The target was a CRM domain-containing protein.

Target sequence: MIQLSSKERAFLRKLAHNLEPIVRIGKDGIDENVLKSIAEVVKKRELIKVKILQNSSVEIDREMADEIARDTKSVFVDRIGKILIFFKPKTTKDAKITPEFNEFRKSRKNKR

Starting nanobody, numbered sequentially along its chain: EVQLVESGGGLVQAGGSLRLSCVASGIGASIEFMAWYRQPPGNERDWVATILPSSTNYADSVKGRFTVSRDNAKNTLYLQMNSLEPEDTATYYCWDFDRDIWGQGTLVTVSS

Folding the sequences together gives this model.
Amino acid sequence: MIQLSSKERAFLRKLAHNLEPIVRIGKDGIDENVLKSIAEVVKKRELIKVKILQNSSVEIDREMADEIARDTKSVFVDRIGKILIFFKPKTTKDAKITPEFNEFRKSRKNKR
Amino acid sequence: EVQLVESGGGLVQAGGSLRLSCVASGIGASIEFMAWYRQPPGNERDWVATILPSSTNYADSVKGRFTVSRDNAKNTLYLQMNSLEPEDTATYYCWDFDRDIWGQGTLVTVSS
Repeated sequence: MIQLSSKERAFLRKLAHNLEPIVRIGKDGIDENVLKSIAEVVKKRELIKVKILQNSSVEIDREMADEIARDTKSVFVDRIGKILIFFKPKTTKDAKITPEFNEFRKSRKNKR
Repeated sequence: EVQLVESGGGLVQAGGSLRLSCVASGIGASIEFMAWYRQPPGNERDWVATILPSSTNYADSVKGRFTVSRDNAKNTLYLQMNSLEPEDTATYYCWDFDRDIWGQGTLVTVSS
């Protein structure tokens, strides 16, 4: 899995700003079905929001967010309140987010 | 261009059932990454269910009563709603979150 710099996390967070959360964590917490959903959606959408619902008793700290990312073969980007952001690079030609991310990363290397 | 049209809403007594349809049309239309949302009168839009290629997820308030399904031959997503309650009264929307396209909605009214 790729590692993200602070600036790369901020870039992805900005891209995620207007996205609708696609996966939700309710009172049943994080189970196999939730993990499977995150994996399928992040593979397709590259950058997703997961919302922790108000009725959830699940505490999701950084370590748990990183574990979710490992289990879904994605990277944890950031948490904003009850929203978790995950990123998975996509190598197919229909990728939409990954090309912008790669360009951002490349432009930072060129600014030495 | 892809369009989504919901239908099947109406007036039903508490305890009753309805099946909503969401027909996707246009070049490249598909129904693999879809969700149902609802907007109760005077309230914000709430998530109901998500259907993915190999998983489904439901809001806690509808688990066991609502079922999503799809018919790929007809490019149609369904929401089967059983044991309806007055609190299920809302305009129901389908969302193609791969293309970020919403339908216009269909009204469901559940009388007590």

All structures were modeled rather than measured, so every binding effect is a prediction.

## Candidate 1

p.Pro53Tyr + p.Arg99Lys was predicted to be damaging relative to the parent (the best design so far, here the starting nanobody). In CDR2, Pro53 had only grazed target Glu40, while Arg99 in CDR3 had no lasting contact. The candidate could not be placed reliably, which those sparse contacts did not explain, and it was dropped.

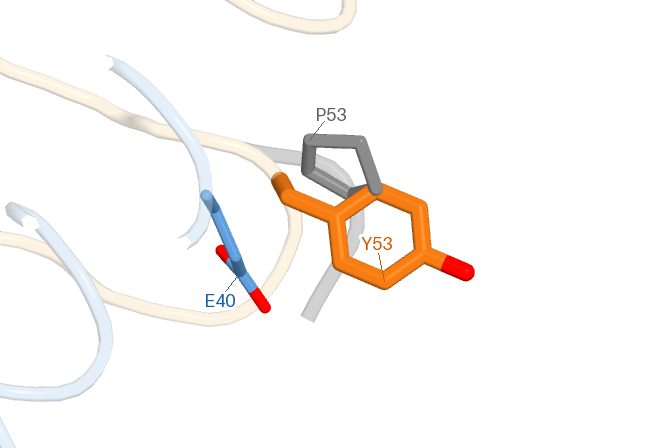
p.Pro53Tyr beside target Glu40, with the old side chain gray, the new one orange and target residues blue. Each close-up shows one of several predicted models, with close polar atoms joined by dashes; the discussion ignores those that don't recur across predictions.

## Candidate 2

The predicted effect of p.Asp98Lys + p.Arg99Lys, both in CDR3, was negative. Asp98 had formed a salt bridge with target Lys44 and a backbone hydrogen bond to target Arg45. No dependable binding mode emerged. A positive charge facing these basic residues may have been repelled, though neither substitution was tested alone.

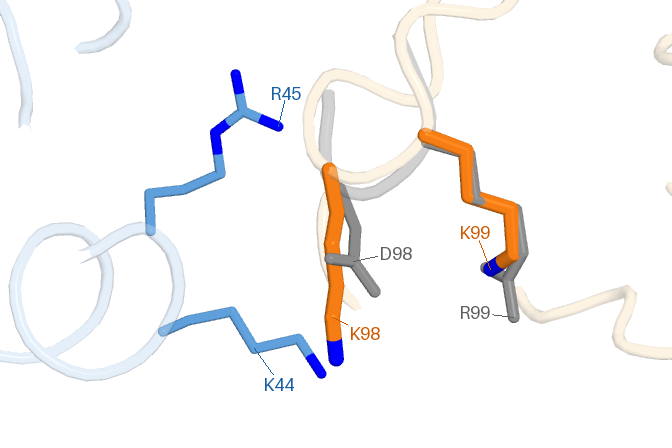
p.Asp98Lys + p.Arg99Lys laid onto the parent's pose, near target Lys44 and Arg45.

## Candidate 3

p.Asn57Val, in CDR2, was expected to hurt. The binder's asparagine had hydrogen-bonded to Asn33 and Ser37 on a target helix. Valine's side chain cannot make such bonds, which may explain why the candidate's position on the target was uncertain.

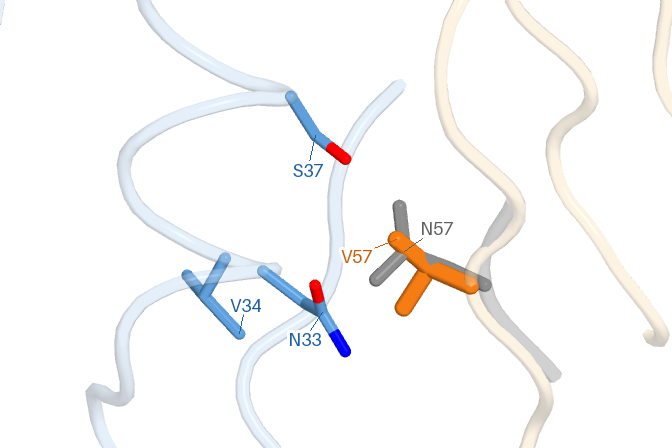
p.Asn57Val with target Asn33, Val34 and Ser37.

## Candidate 4

p.Asp98Glu was predicted to be tolerated, with essentially no change, and the parent was kept. The longer acid preserved the salt bridge to target Lys44 but lost the backbone bond to target Arg45. Binder Phe33 and Trp95 gained packing, while CDR2 lost hydrogen bonds to target Glu40 and Asn33. Retaining the charge seemed to matter more than side-chain length.

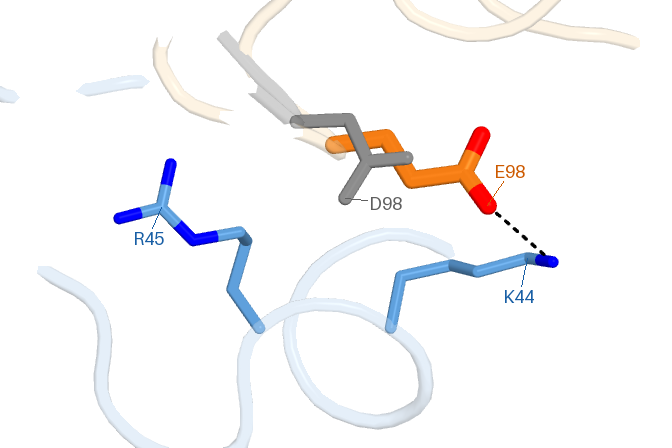
p.Asp98Glu opposite target Lys44 and Arg45.

## Candidate 5

With p.Ser55Lys in CDR2, the nanobody was less likely to bind, by the model. Ser55 had hydrogen-bonded to target Ser37 and Glu40, and the candidate had no trustworthy pose. Lysine was perhaps too long for this close approach to the helix, and would have brought a like charge near target Lys36.

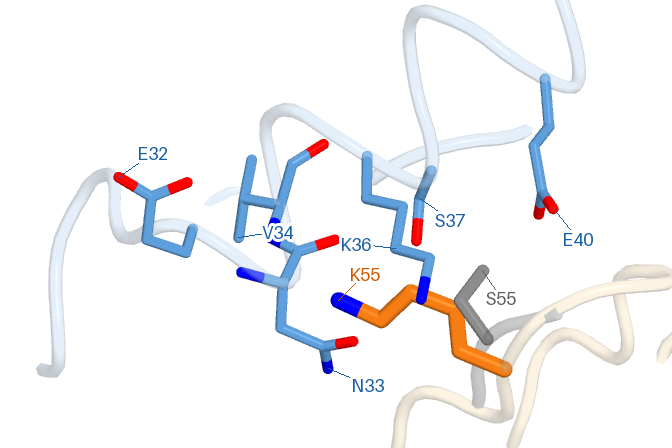
p.Ser55Lys laid onto the parent's pose, near target Asn33, Lys36, Ser37 and Glu40.

## Candidate 6

For p.Phe97Gln, in CDR3, the predicted effect was negative. The phenylalanine ring had rested against target Ile22 and Val41, with its backbone bonded to target Arg45. Polar glutamine was probably a poor cover for this hydrophobic patch, and the model could not settle on a complex.

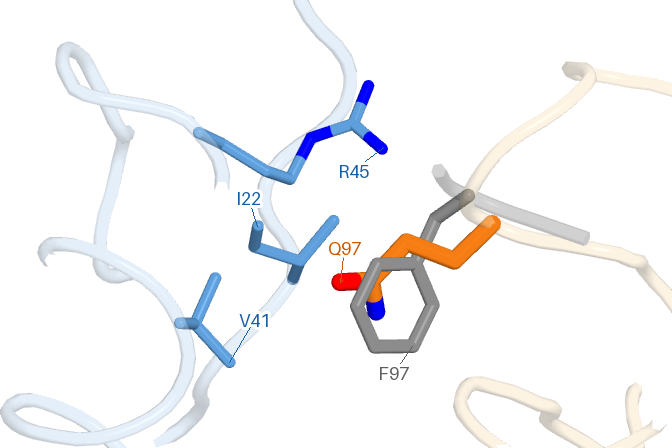
p.Phe97Gln with target Ile22, Val41 and Arg45.

## Candidate 7

p.Asn57Thr was predicted to be damaging. Like valine, threonine left the binding mode unresolved, despite offering a hydroxyl. Both are short and branched near the backbone, suggesting that bonding to target Asn33 and Ser37 depended on the reach and shape of asparagine's amide.

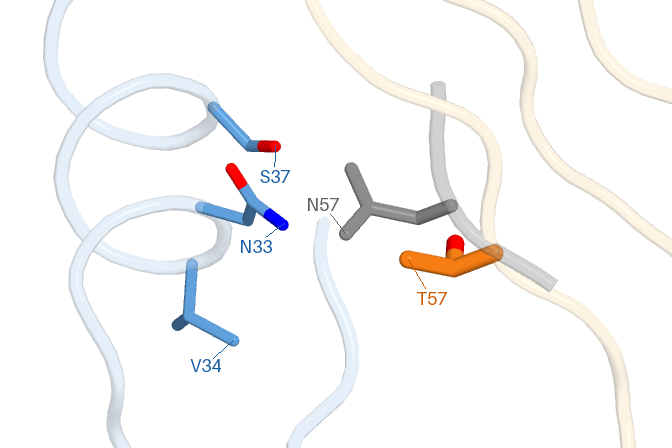
p.Asn57Thr facing target Asn33, Val34 and Ser37.

## Candidate 8

p.Trp95Arg, at the base of CDR3, was expected to help greatly, and the candidate became the parent. Tryptophan had simply leaned on target Glu20, whereas arginine formed a salt bridge with it, plausibly a better match for an acidic loop residue. Elsewhere, binder Phe33 gained contact with target Glu40 and Val41, and framework Trp47 with target Leu53, while binder Asp98 lost its packing against target Lys44.

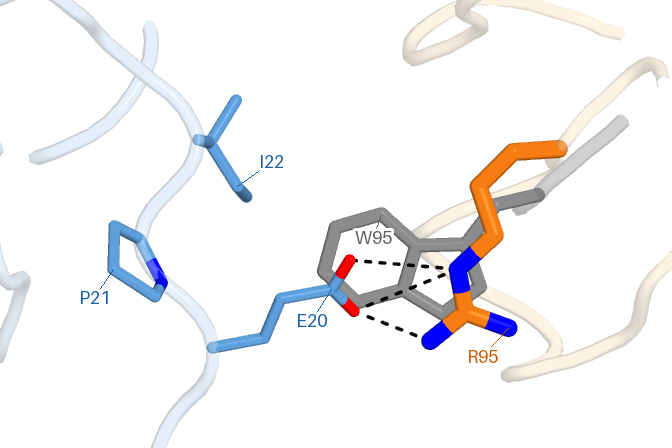
p.Trp95Arg beside target Glu20, Pro21 and Ile22.

## Candidate 9

The predicted effect of p.Ser54Thr, in CDR2, was neutral, so the parent stayed. Threonine kept serine's backbone and side-chain hydrogen bonds to target Glu40 and added a backbone bond to target Lys36. Either small hydroxyl side chain appeared to serve.

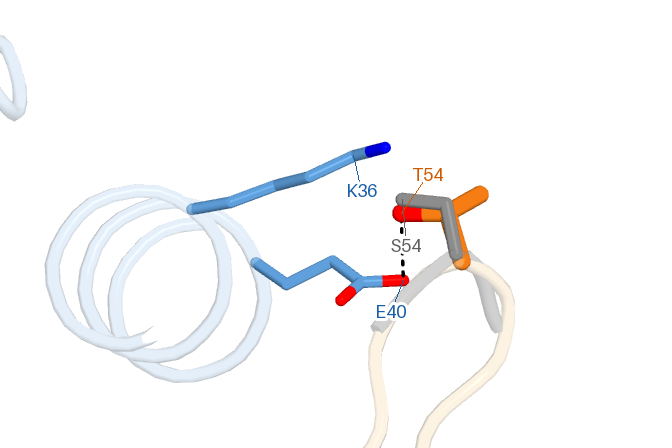
p.Ser54Thr with target Lys36 and Glu40.

## Candidate 10

p.Pro53Gly + p.Ser54Gly made binding far less likely, by the model. Pro53 had sat against target Glu40 in this parent, but Gly53 hardly reached it, and Gly54 retained only the backbone bond to it. Contacts shifted nearby: binder Leu52, for instance, left target Ser37 and met target Ile22. The missing hydroxyl and a more flexible CDR2 could both have contributed.

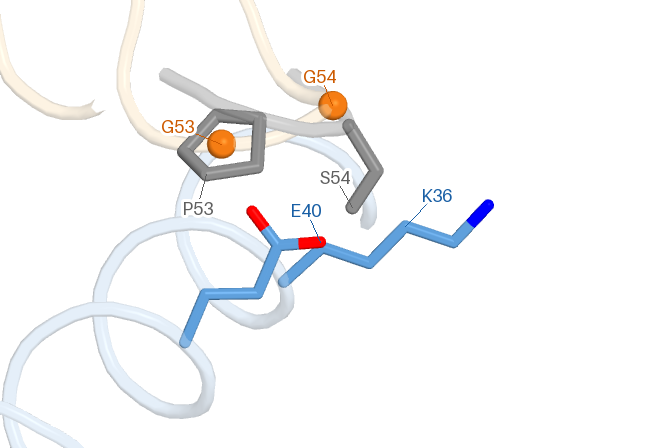
p.Pro53Gly + p.Ser54Gly near target Lys36 and Glu40.

## Candidate 11

p.Leu52Ile, in CDR2, was predicted to be highly damaging. Leucine had nestled against target Ser37 and Val41, and its isomer yielded no reliable complex. Since the two are similarly hydrophobic, the fit against this helix probably depended on where the side chain branched.

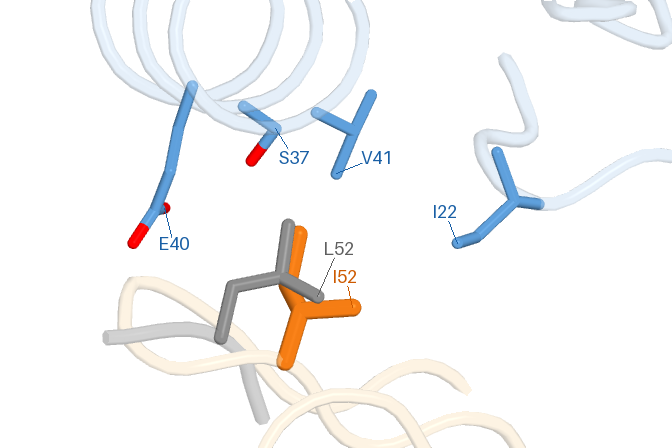
p.Leu52Ile among target Ile22, Ser37, Glu40 and Val41.

## Candidate 12

p.Ser55Thr was predicted to be advantageous and was carried forward in the new parent. Threonine kept the hydrogen bond to target Ser37 and the contact with target Lys36, and also touched target Asn33. Its added methyl may have improved the fit without lysine's length or charge. The gain came although position 55 lost its bond to target Glu40, and binder Phe33 also lost touch with that residue.

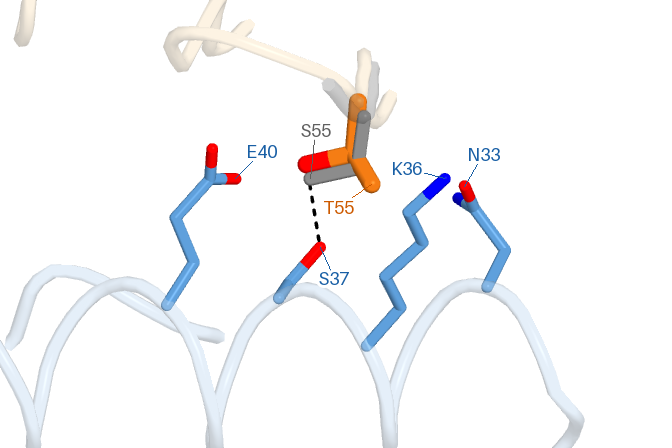
p.Ser55Thr with target Asn33, Lys36, Ser37 and Glu40.

## Candidate 13

p.Ser54Tyr was expected to hurt badly. The backbone bond to target Glu40 survived, but ring packing replaced the side-chain hydrogen bond. Tyrosine presumably held its hydroxyl too far out to do what serine and threonine had done. Binder Asp100 no longer lay near the like charge of target Glu20, but this did not compensate.

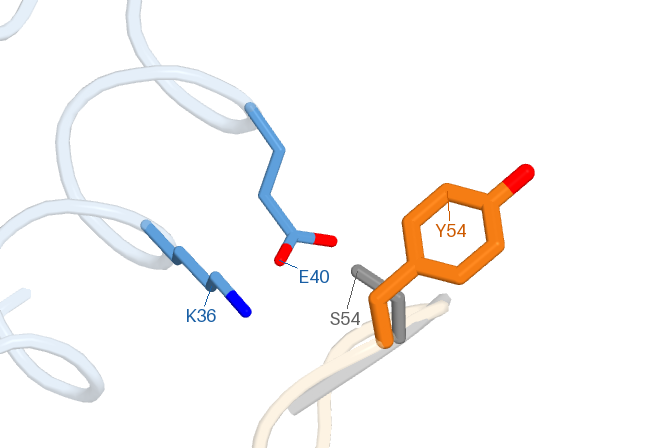
p.Ser54Tyr beside target Lys36 and Glu40.

## Candidate 14

The predicted effect of p.Arg95Pro was strongly negative. Proline gave up the salt bridge with target Glu20 and found no stable partner. Framework Tyr37 also lost its bond to Glu20, and binder Phe33 and Trp47 lost packing, despite new contacts from binder Thr50, Phe97 and Asp98. The result supported the value of a positive charge here, though proline may also have distorted the backbone.

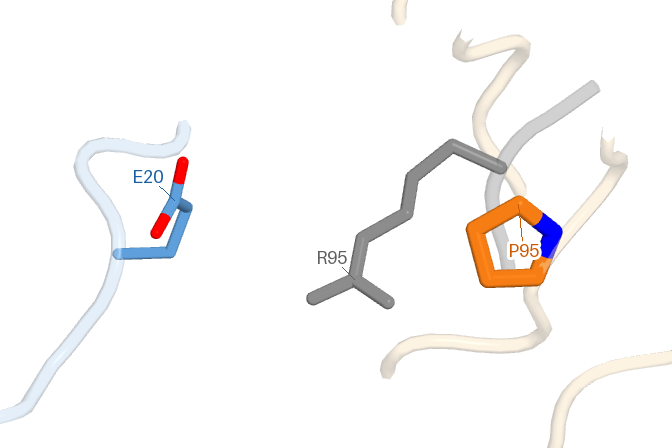
p.Arg95Pro opposite target Glu20.

## Candidate 15

A candidate carrying p.Glu32Ser + p.Ser54Trp was much less likely to bind, by the model. Binder Glu32, in CDR1, had only brushed target Lys44, while Ser54 had hydrogen-bonded to target Glu40. No convincing pose was found. Poor accommodation of a large ring at position 54 would agree with the tyrosine result, but removing the CDR1 acid may also have mattered.

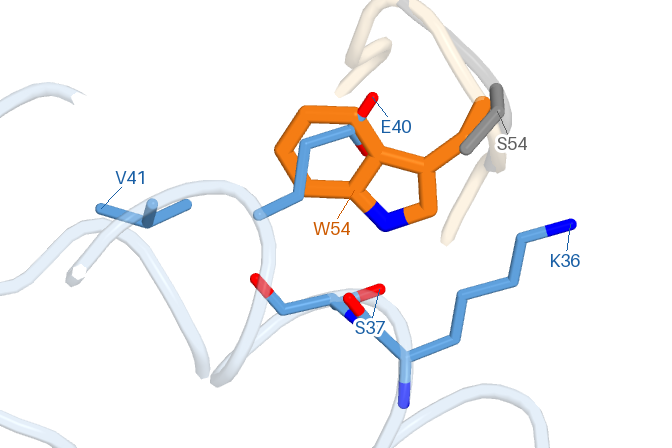
p.Ser54Trp laid onto the parent's pose, near target Lys36, Ser37, Glu40 and Val41.

## Candidate 16

p.Leu52Ser was expected to hurt severely. Serine removed most of the nonpolar bulk that had met target Ser37 and Val41, and the candidate could not be positioned with confidence. Together with isoleucine, it suggested that this spot needed both leucine's hydrophobicity and its shape.

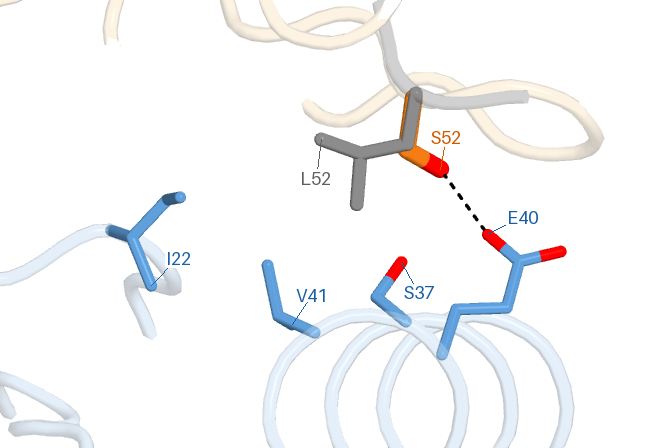
p.Leu52Ser with target Ile22, Ser37, Glu40 and Val41.

## Candidate 17

The predicted effect of p.Phe33Asp + p.Asp100Lys was positive, and both substitutions were kept. In CDR1, Phe33 had lain against target Val41 and Lys44; aspartate let go of Val41 but formed salt bridges with target Lys44 and Arg45. In CDR3, Lys100 made no persistent contact, but removed an acid from the vicinity of target Glu20. Framework Tyr37 lost its bond to Glu20, and framework Asp60 no longer sat close to target Asp28. Better charge matching was a plausible cause, though neither substitution could be credited separately.

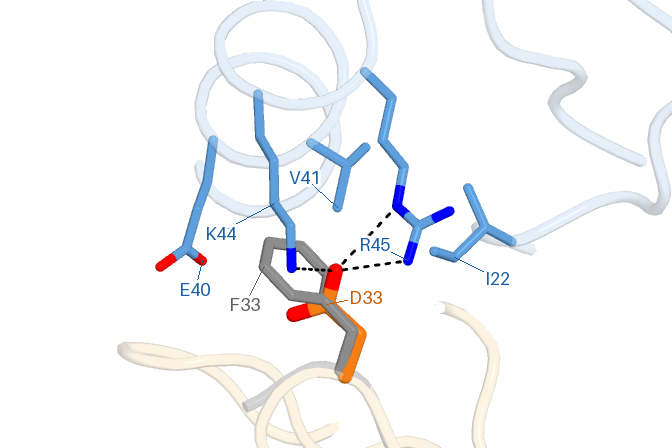
p.Phe33Asp near target Val41, Lys44 and Arg45.

## Best design

Candidate 17 was the best overall, carrying p.Phe33Asp + p.Ser55Thr + p.Trp95Arg + p.Asp100Lys. Its interface was modeled with confidence, and it was far more likely to bind than the starting nanobody, by the model.

Final sequence: EVQLVESGGGLVQAGGSLRLSCVASGIGASIEDMAWYRQPPGNERDWVATILPSTTNYADSVKGRFTVSRDNAKNTLYLQMNSLEPEDTATYYCRDFDRKIWGQGTLVTVSS

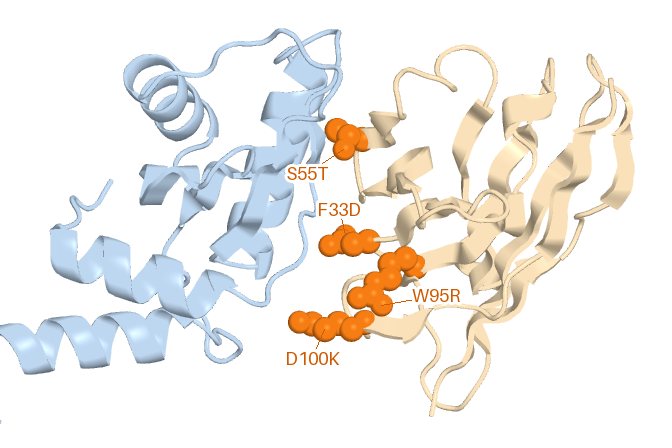
The final complex, with the target pale blue, the binder pale orange and side chains that differ from the start as orange spheres.

## What the predictions favored

The predictions favored complementary charges around CDR1 and CDR3. Target Glu20 was best matched by arginine at binder position 95. Target Lys44 and Arg45 were met by acids: binder Glu32, Asp33 and Asp98 in the final design, with glutamate also tolerated at 98. Binder Phe97 supplied hydrophobic cover for target Ile22.

Along the target helix from Asn33 to Val41, the model preferred a closely fitted CDR2: leucine at 52, serine or threonine at 54, threonine at 55 and asparagine at 57. The framework contributed too, although these positions were never varied. Binder Tyr37 and Trp47 met target Arg24, binder Asp60 bonded to target Lys27 and Asn55, and binder Lys63 paired with target Asp28.

The predictions argued against isoleucine or serine at binder position 52, large rings at 54, lysine at 55, short branched residues at 57, proline at 95 and glutamine at 97. Replacing Pro53 and reversing the charge at 98 also looked unfavorable, but each was seen only alongside another substitution.